User: The target is the Rho-binding antiterminator from Bacteroidota.

Target sequence: MKREPYHPISCDFHSELELLAMRGTACEIVYLDEKDQTRTITDQIADLYTRRKEEFLLLRNGLTIRLDRLVSVNGMALKNYC

Starting nanobody, numbered sequentially: QVQLQESGGGLVQAGGSLRLSCAASAAIDSDYVMGWYRQAPGKERAAAAAARGGRTIYAADSVKGRFTISRDNAKNTVYLQMNSLKPEDTAVYYCAAEGEEPVVDPYWGQGTQVTVSS

Co-folded model of the target and the binder:
């Protein structure tokens, strides 16, 4: 079992995710999966939440993504914000 | 590893009500997401309702006001109360529980069939 420490994302990026979740619009989400491979999915963000000091999003399809695994959302890149 | 067992599905007339139950094999922390997903014939499985910390965190537009998710942590059970059922609610309903990994699909139950006749 390999669990990397959580590195919080920027406040500005988090605020953008909050807006997208509130609007309920489908987003193009690029993320690193558990094998560090880049994946792309288009889905709605069902919720944003914190669990044990780690921040997550839940997609409507059931996938959960810890926010530091995100690469970009709707072309907004996460890189260089931590 | 958590096993989920759904029950309560069946045949019901349009306008009717049905209550689904999902029993977990072990206690799931209330801070973890649990939910109900459904898959109609020819469609992808998608969330109907989800809850975390005793609150509904998501309900699909197609079921808002008709479906209510609730959770009994003492019994390790989550419920879906379905009211005002419509034929388009016909689907296999799956219970799901959030996994532990940073990026993960949920643990899935085996599914229970709900059929709504007109």
């Amino acid at each position: 079992m390999k669990r990397e420490p959580y590195h919080p994302i920027s406040c500005d990026f988090h605020s953008e995710l909050e807006l997208l979740a509130m609007r309920g619009t489908a987003c193009e989400i690029v993320y690193l999966d558990e094998k560090d491979q880049t994946r792309t999915i288009t889905d709605q963000i069902a919720d944003l939440y914190t669990r044990r000091k780690e921040e997550f999003l839940l997609l409507r399809n059931g996938l959960t993504i810890r926010l530091d695994r995100l690469v970009s959302v709707n072309g907004m890149a996460l890189k260089n914000y931590c | 590893q958590v096993q989920l067992q759904e029950s309560g599905g069946g045949l019901v007339q349009a306008g009717g009500s049905l209550r689904l139950s999902c029993a977990a094999s072990a206690a799931i922390d209330s801070d973890y997401v649990m939910g109900w997903y459904r898959q109609a014939p020819g469609k992808e499985r998608a969330a109907a309702a989800a809850a975390r910390g005793g609150r509904t965190i998501y309900a699909a537009d197609s079921v808002k006001g008709r479906f209510t998710i609730s959770r009994d942590n003492a019994k390790n059970t989550v419920y879906l109360q379905m009211n005002s059922l419509k034929p388009e609610d016909t689907a296999v309903y799956y219970c799901a529980a959030e996994g532990e990994e940073p990026v993960v699909d949920p643990y899935w139950g085996q599914g229970t069939q709900v059929t709504v006749s007109s």

Reply: Every structure and every gain or loss in binding here is a computed prediction, with no measurement to confirm it.

User: What does G99->L do in the nanobody's CDR3?

Reply: G99 only grazes target R51. The swap is predicted to destabilize the complex severely, so the starting design remains the baseline. The model cannot place the variant reliably. The loop may need glycine's flexibility or small size here.

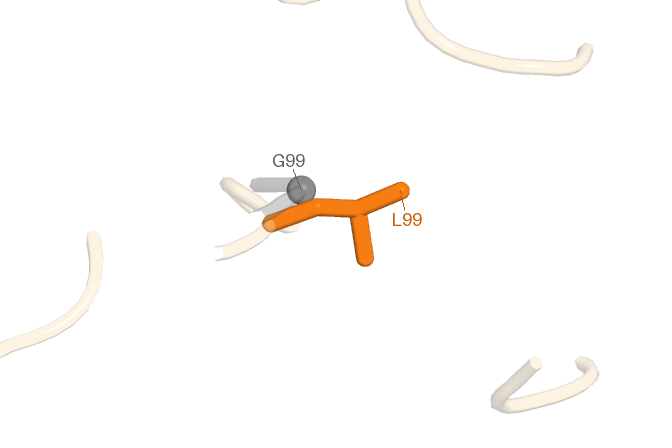
G99->L, with no target residue near enough to draw; close-ups show the old side chain in gray, the new in orange and target residues in blue. Each close-up shows one of several predicted models, with close polar atoms joined by dashes; only those that persist from model to model count as bonds in the text.

User: What about E98->W, next door?

Reply: Binder E98 forms a salt bridge with target R51, hydrogen bonds to Y49 and rests against Y49 and T64. The variant ranks worse and is dropped. Its position on the target is uncertain, but tryptophan cannot pair with arginine's charge as glutamate does, which is a likely cost.

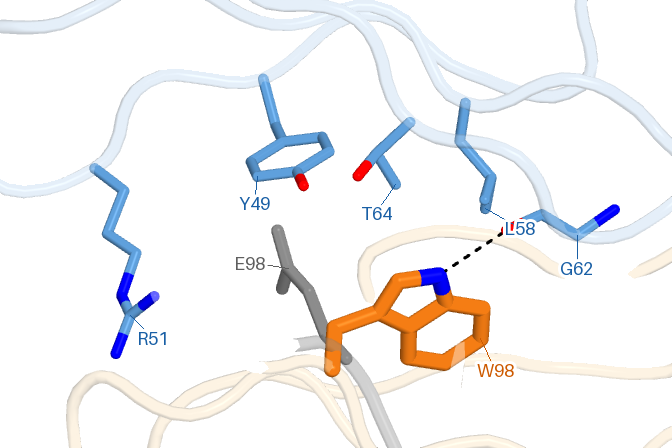
E98->W with target Y49, R51, L58, G62 and T64.

User: And D105->V, further along CDR3?

Reply: D105 has only a marginal contact with target L63. Valine is expected to hurt, so aspartate stays. No dependable arrangement emerges, and that faint contact does not explain the loss.

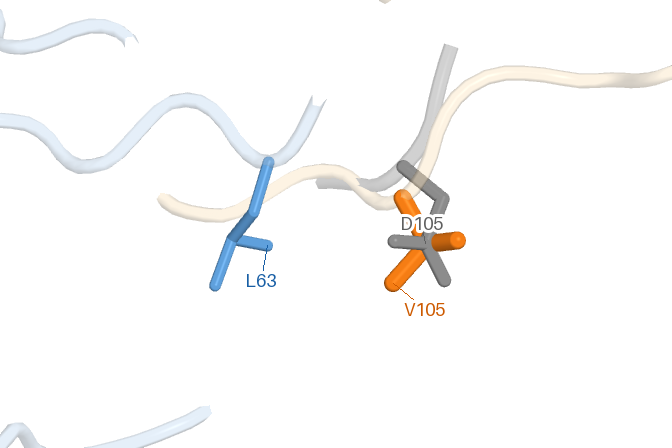
D105->V beside target L63.

User: How does D29->E fare in CDR1?

Reply: Binder D29 makes a salt bridge with target R52. The variant ranks better and becomes the baseline. The longer E29 only brushes R52, while binder D31 picks up a salt bridge to it. The benefit may come from how the loop presents its acids, more than from E29's own contact.

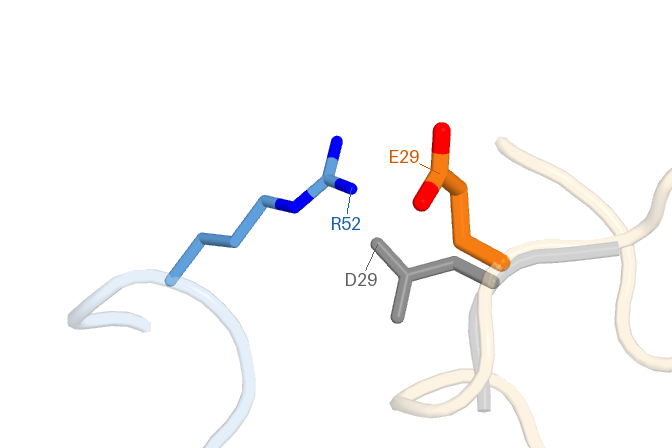
D29->E beside target R52.

User: What happens with P106->K in CDR3?

Reply: P106 lies against target G62. With lysine, the nanobody is far less likely to bind, by the model, and the swap is discarded. There is no trustworthy structure to inspect. Proline's compact ring may both shape the loop and fit closely against glycine, which a long, charged chain would do poorly.

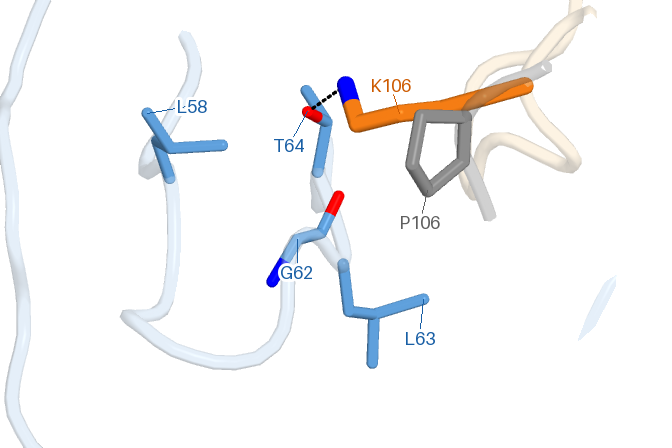
P106->K with target L58, G62, L63 and T64.

User: And P106->H?

Reply: This replaces the same proline resting on target G62. It ranks far worse too, again without a reliable placement, so P106 stays. That two quite different side chains do so badly suggests proline's own shape or rigidity matters.

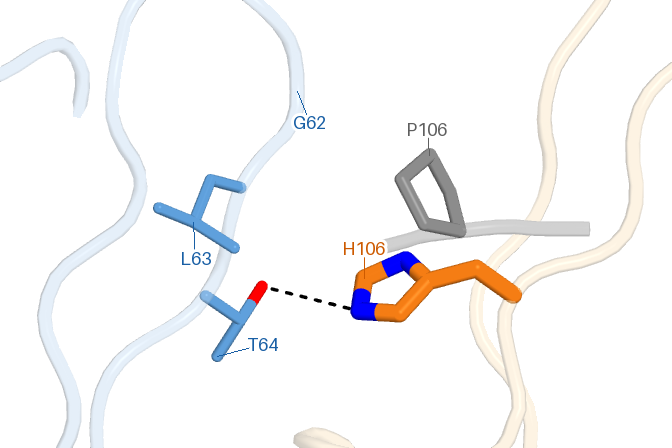
P106->H with target G62, L63 and T64.

User: What about the nanobody's own R52, in CDR2, with R52->Q?

Reply: That arginine leans on target Y49 and hydrogen bonds to the backbone of T50. The swap is predicted to stabilize the complex and joins E29 in the baseline. Q52 keeps both interactions, and binder E98 now also nestles against target R51. Glutamine plausibly does the same job without bringing positive charge near target R51 and R52.

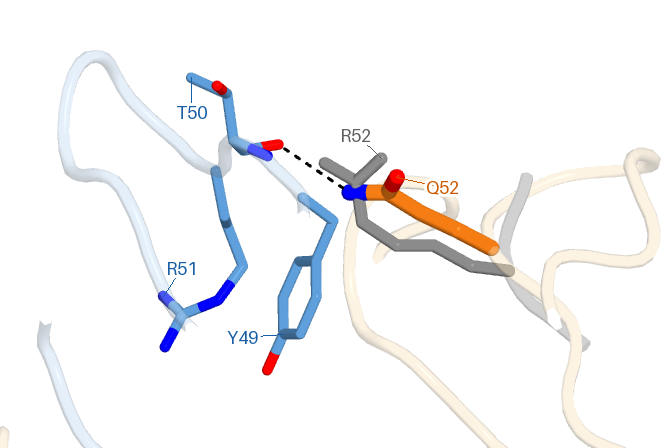
Binder R52->Q with target Y49, T50 and R51.

User: What does Y32->K do in CDR1?

Reply: Binder Y32 lies against target R51 and R52 and hydrogen bonds to R51. Lysine is expected to hurt badly and is not kept. It still touches R51, but puts like charges close together. Binder E29 and D31 gain salt bridges to R51, while E98 loses its salt bridge and packing there, and P102 loses contact with target R3. Repulsion and the displaced E98 pairing probably outweigh the gains.

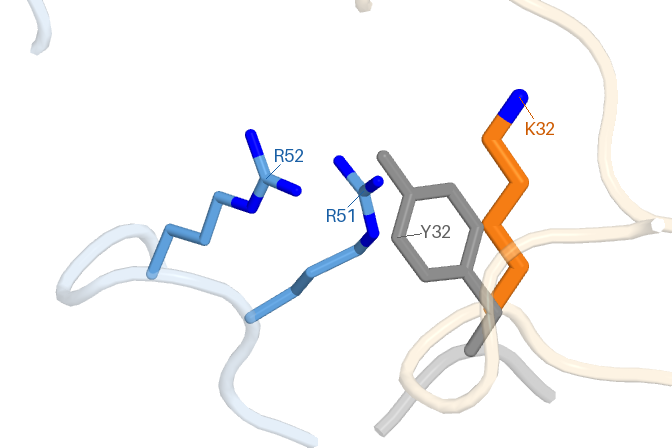
Y32->K with target R51 and R52.

User: Back in CDR2, how does Q52->H compare?

Reply: Binder Q52 touches target Y49 and bonds to the T50 backbone. The variant ranks far worse, leaving glutamine in place. Histidine makes the same contacts, so they do not explain the drop. It is also mostly uncharged, so removing arginine's charge is evidently not enough; a flexible side chain may matter too.

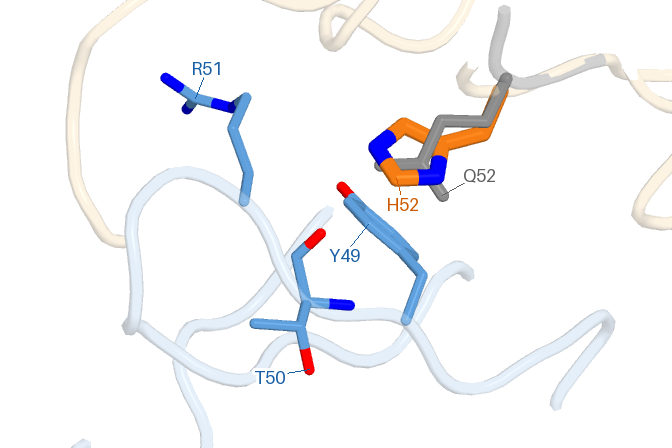
Binder Q52->H with target Y49, T50 and R51.

User: And Y58->N, also in CDR2?

Reply: Binder Y58 covers target A46 and R60, with a hydrogen bond to R60. The model makes the variant much less likely to bind, and the baseline stands. Its docking is unresolved, but asparagine is probably too small to replace the ring's surface.

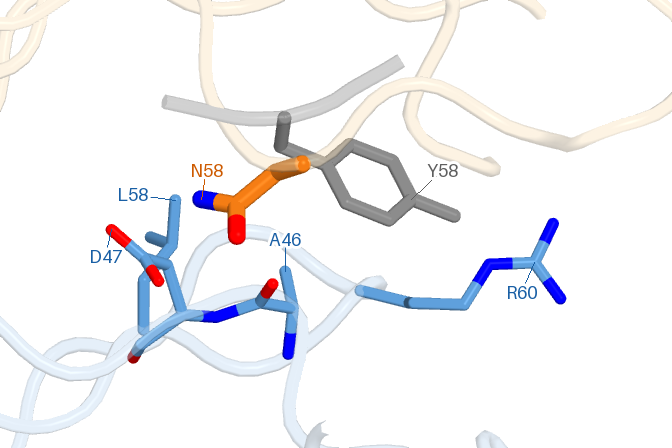
Y58->N, laid onto the earlier design's pose, with target A46, D47, L58 and R60.

User: What about Y32->F?

Reply: This removes the hydroxyl from the tyrosine that bonds to target R51 and lies against R51 and R52. The variant ranks about the same, so Y32 is retained. Phenylalanine loses the hydrogen bond but still contacts both arginines, suggesting that the ring matters more than the hydroxyl.

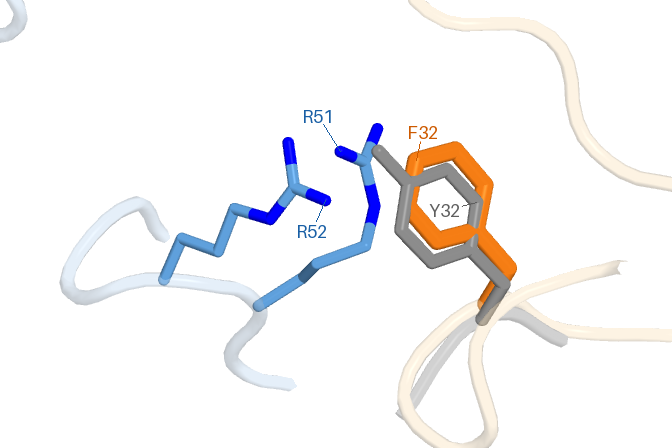
Y32->F with target R51 and R52.

User: And Y32->H?

Reply: The starting point is again tyrosine against target R51 and R52, hydrogen bonded to R51. Histidine is predicted to destabilize the complex and is set aside. It touches only R51, although binder E100 gains a salt bridge to target R52. A smaller, more polar ring seems to cover these arginines less well than tyrosine or phenylalanine.

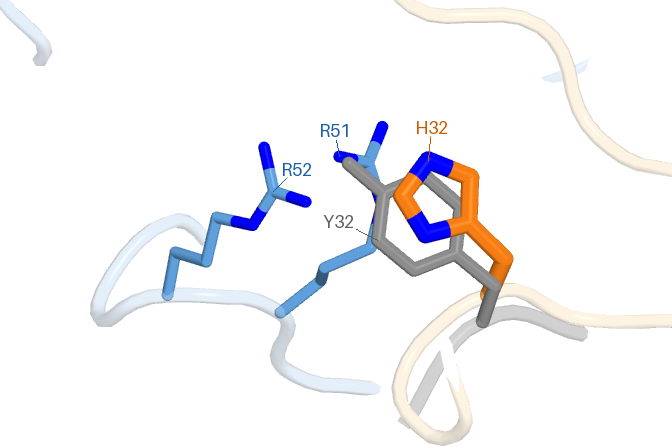
Y32->H with target R51 and R52.

User: How does V104->S fare in CDR3?

Reply: Binder V104 hydrogen bonds to target T64 through its backbone, including a backbone-to-backbone pairing. Serine is expected to help and enters the baseline alongside E29 and Q52. The backbone bonds persist, and the new hydroxyl also bonds to T64. That extra polar link, which valine's side chain cannot make, is the likely reason.

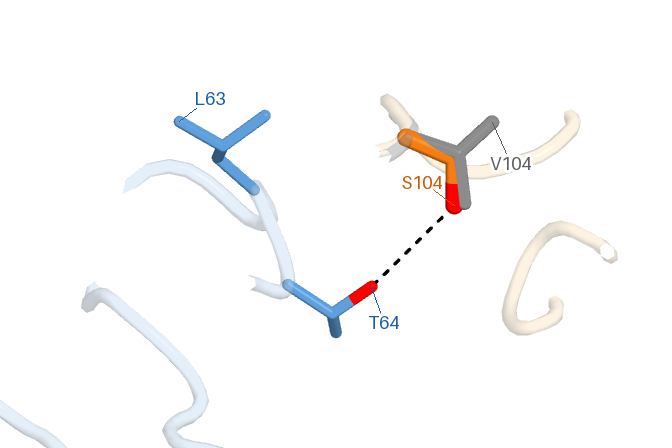
V104->S with target L63 and T64.

User: What does E100->D do in the same loop?

Reply: The backbone of binder E100 hydrogen bonds to target R3. The swap is predicted to make little difference, and glutamate stays. D100 loses the bond and merely skims target R3 and R51, so that bond probably contributes little.

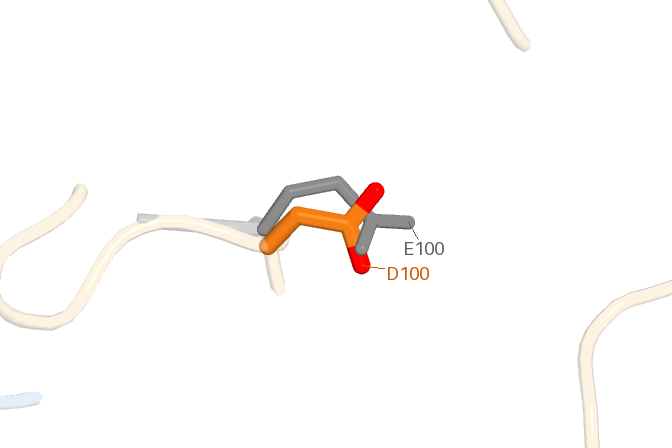
E100->D, with no target residue near enough to draw.

User: What does E98->W do on the current baseline?

Reply: Here binder E98 sits against target Y49 and R51, with a hydrogen bond to the former and a salt bridge to the latter. The variant ranks far worse and is dropped. W98 instead contacts target L58, G62 and T64 and bonds to the G62 backbone. Binder D31 gains a salt bridge to R51, and framework Y37 bonds to the backbones of target L59 and G62. These additions apparently cannot replace glutamate's hold on Y49 and R51, which fits the earlier result.

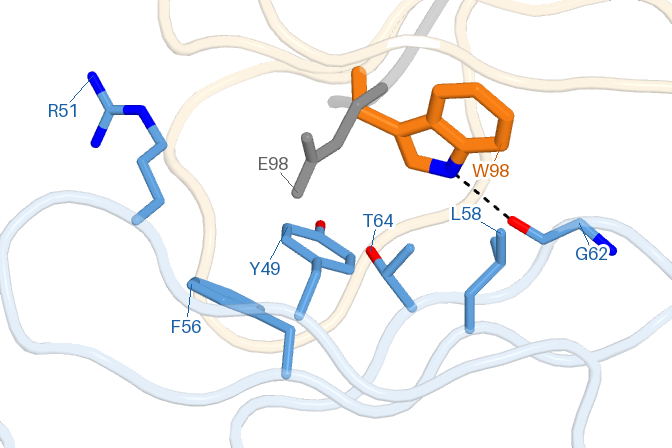
E98->W with target Y49, R51, F56, L58, G62 and T64.

User: And E29->A in CDR1?

Reply: In the current baseline, binder E29 does form a salt bridge with target R52. Alanine is expected to neither help nor hurt, so E29 remains. A29 hardly reaches the arginine, which makes this bridge look dispensable, perhaps because binder D31 also pairs with R52. The earlier gain may have owed more to removing aspartate than to adding glutamate.

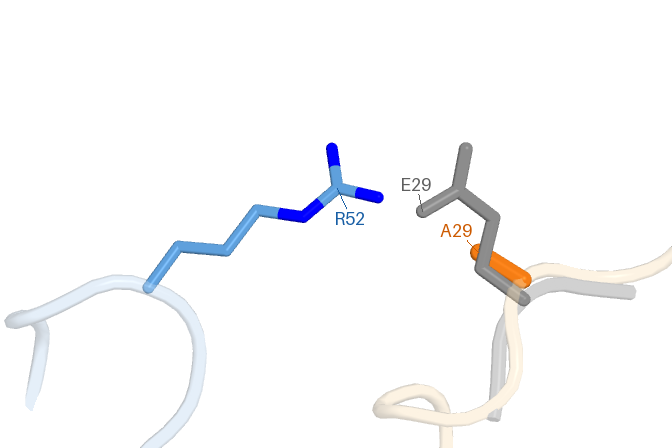
E29->A beside target R52.

User: What about S104->W?

Reply: Binder S104 bonds to target T64 through both its backbone and its hydroxyl. With tryptophan the nanobody is less likely to bind, by the model, so serine stays. Of the bonds to T64, only the backbone-to-backbone pairing survives. The backbone of binder G99 gains a bond to target R51, and P102 reaches target R69, but these seem not to make up for the loss.

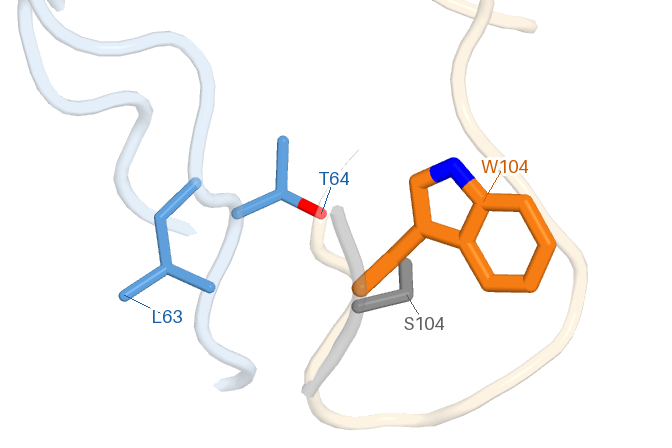
S104->W with target L63 and T64.

User: And Y58->F in CDR2?

Reply: In this baseline, binder Y58 rests only on target A46. The variant ranks about level, and tyrosine is kept. F58 contacts both A46 and R60. Set beside the asparagine result, this suggests the position needs the ring and can spare the hydroxyl.

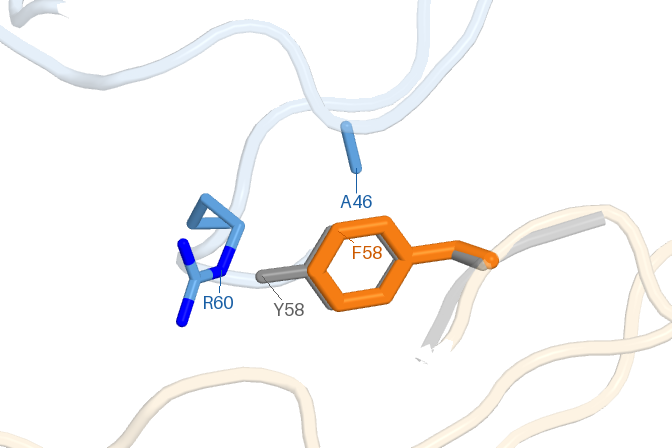
Y58->F with target A46 and R60.

User: Which design comes out best overall?

Reply: The one carrying D29->E/R52->Q/V104->S. It ranks far better than the starting nanobody, and its interface is predicted with confidence.

Final sequence: QVQLQESGGGLVQAGGSLRLSCAASAAIESDYVMGWYRQAPGKERAAAAAAQGGRTIYAADSVKGRFTISRDNAKNTVYLQMNSLKPEDTAVYYCAAEGEEPVSDPYWGQGTQVTVSS

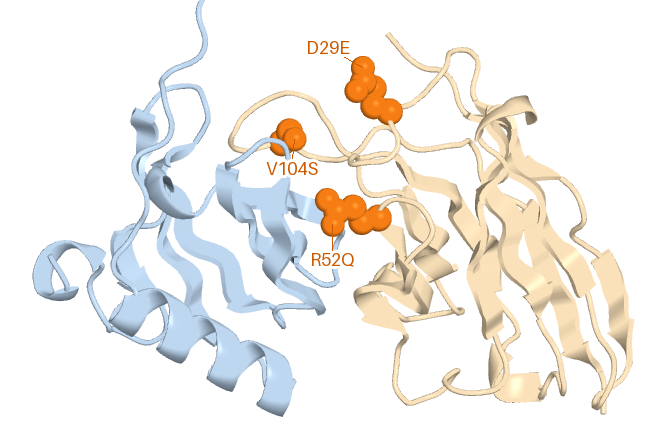
The whole final complex, with the target in pale blue, the nanobody in pale orange and the side chains that differ from the start as orange spheres.

User: So what does this target want from a binder?

Reply: Around target Y49, R51 and R52, the predictions favor acidic and aromatic partners. Binder E98 links Y49 and R51, position 32 suits tyrosine or phenylalanine, and D31 pairs with target R52. Binder position 52 does best with glutamine against Y49 and the T50 backbone. Position 29 accepts glutamate or alanine, and 100 accepts either acid.

Along the target strand from G62 to R66, they favor a CDR3 that pairs backbone to backbone through P102 and S104, with serine's small hydroxyl bonding to T64 and P106 resting on G62. Binder G99 and D105 are worth keeping despite their scant contacts, and position 58 calls for an aromatic ring by target A46. Binder V33, Y37, A47, I57 and V103 also line the modelled interface, but no variant tests them.

The predictions argue against positive charge at binder positions 32 and 52, histidine at either, and asparagine at 58. They also disfavor replacing P106 or putting bulky side chains at 98, 99 or 104, even when new contacts appear.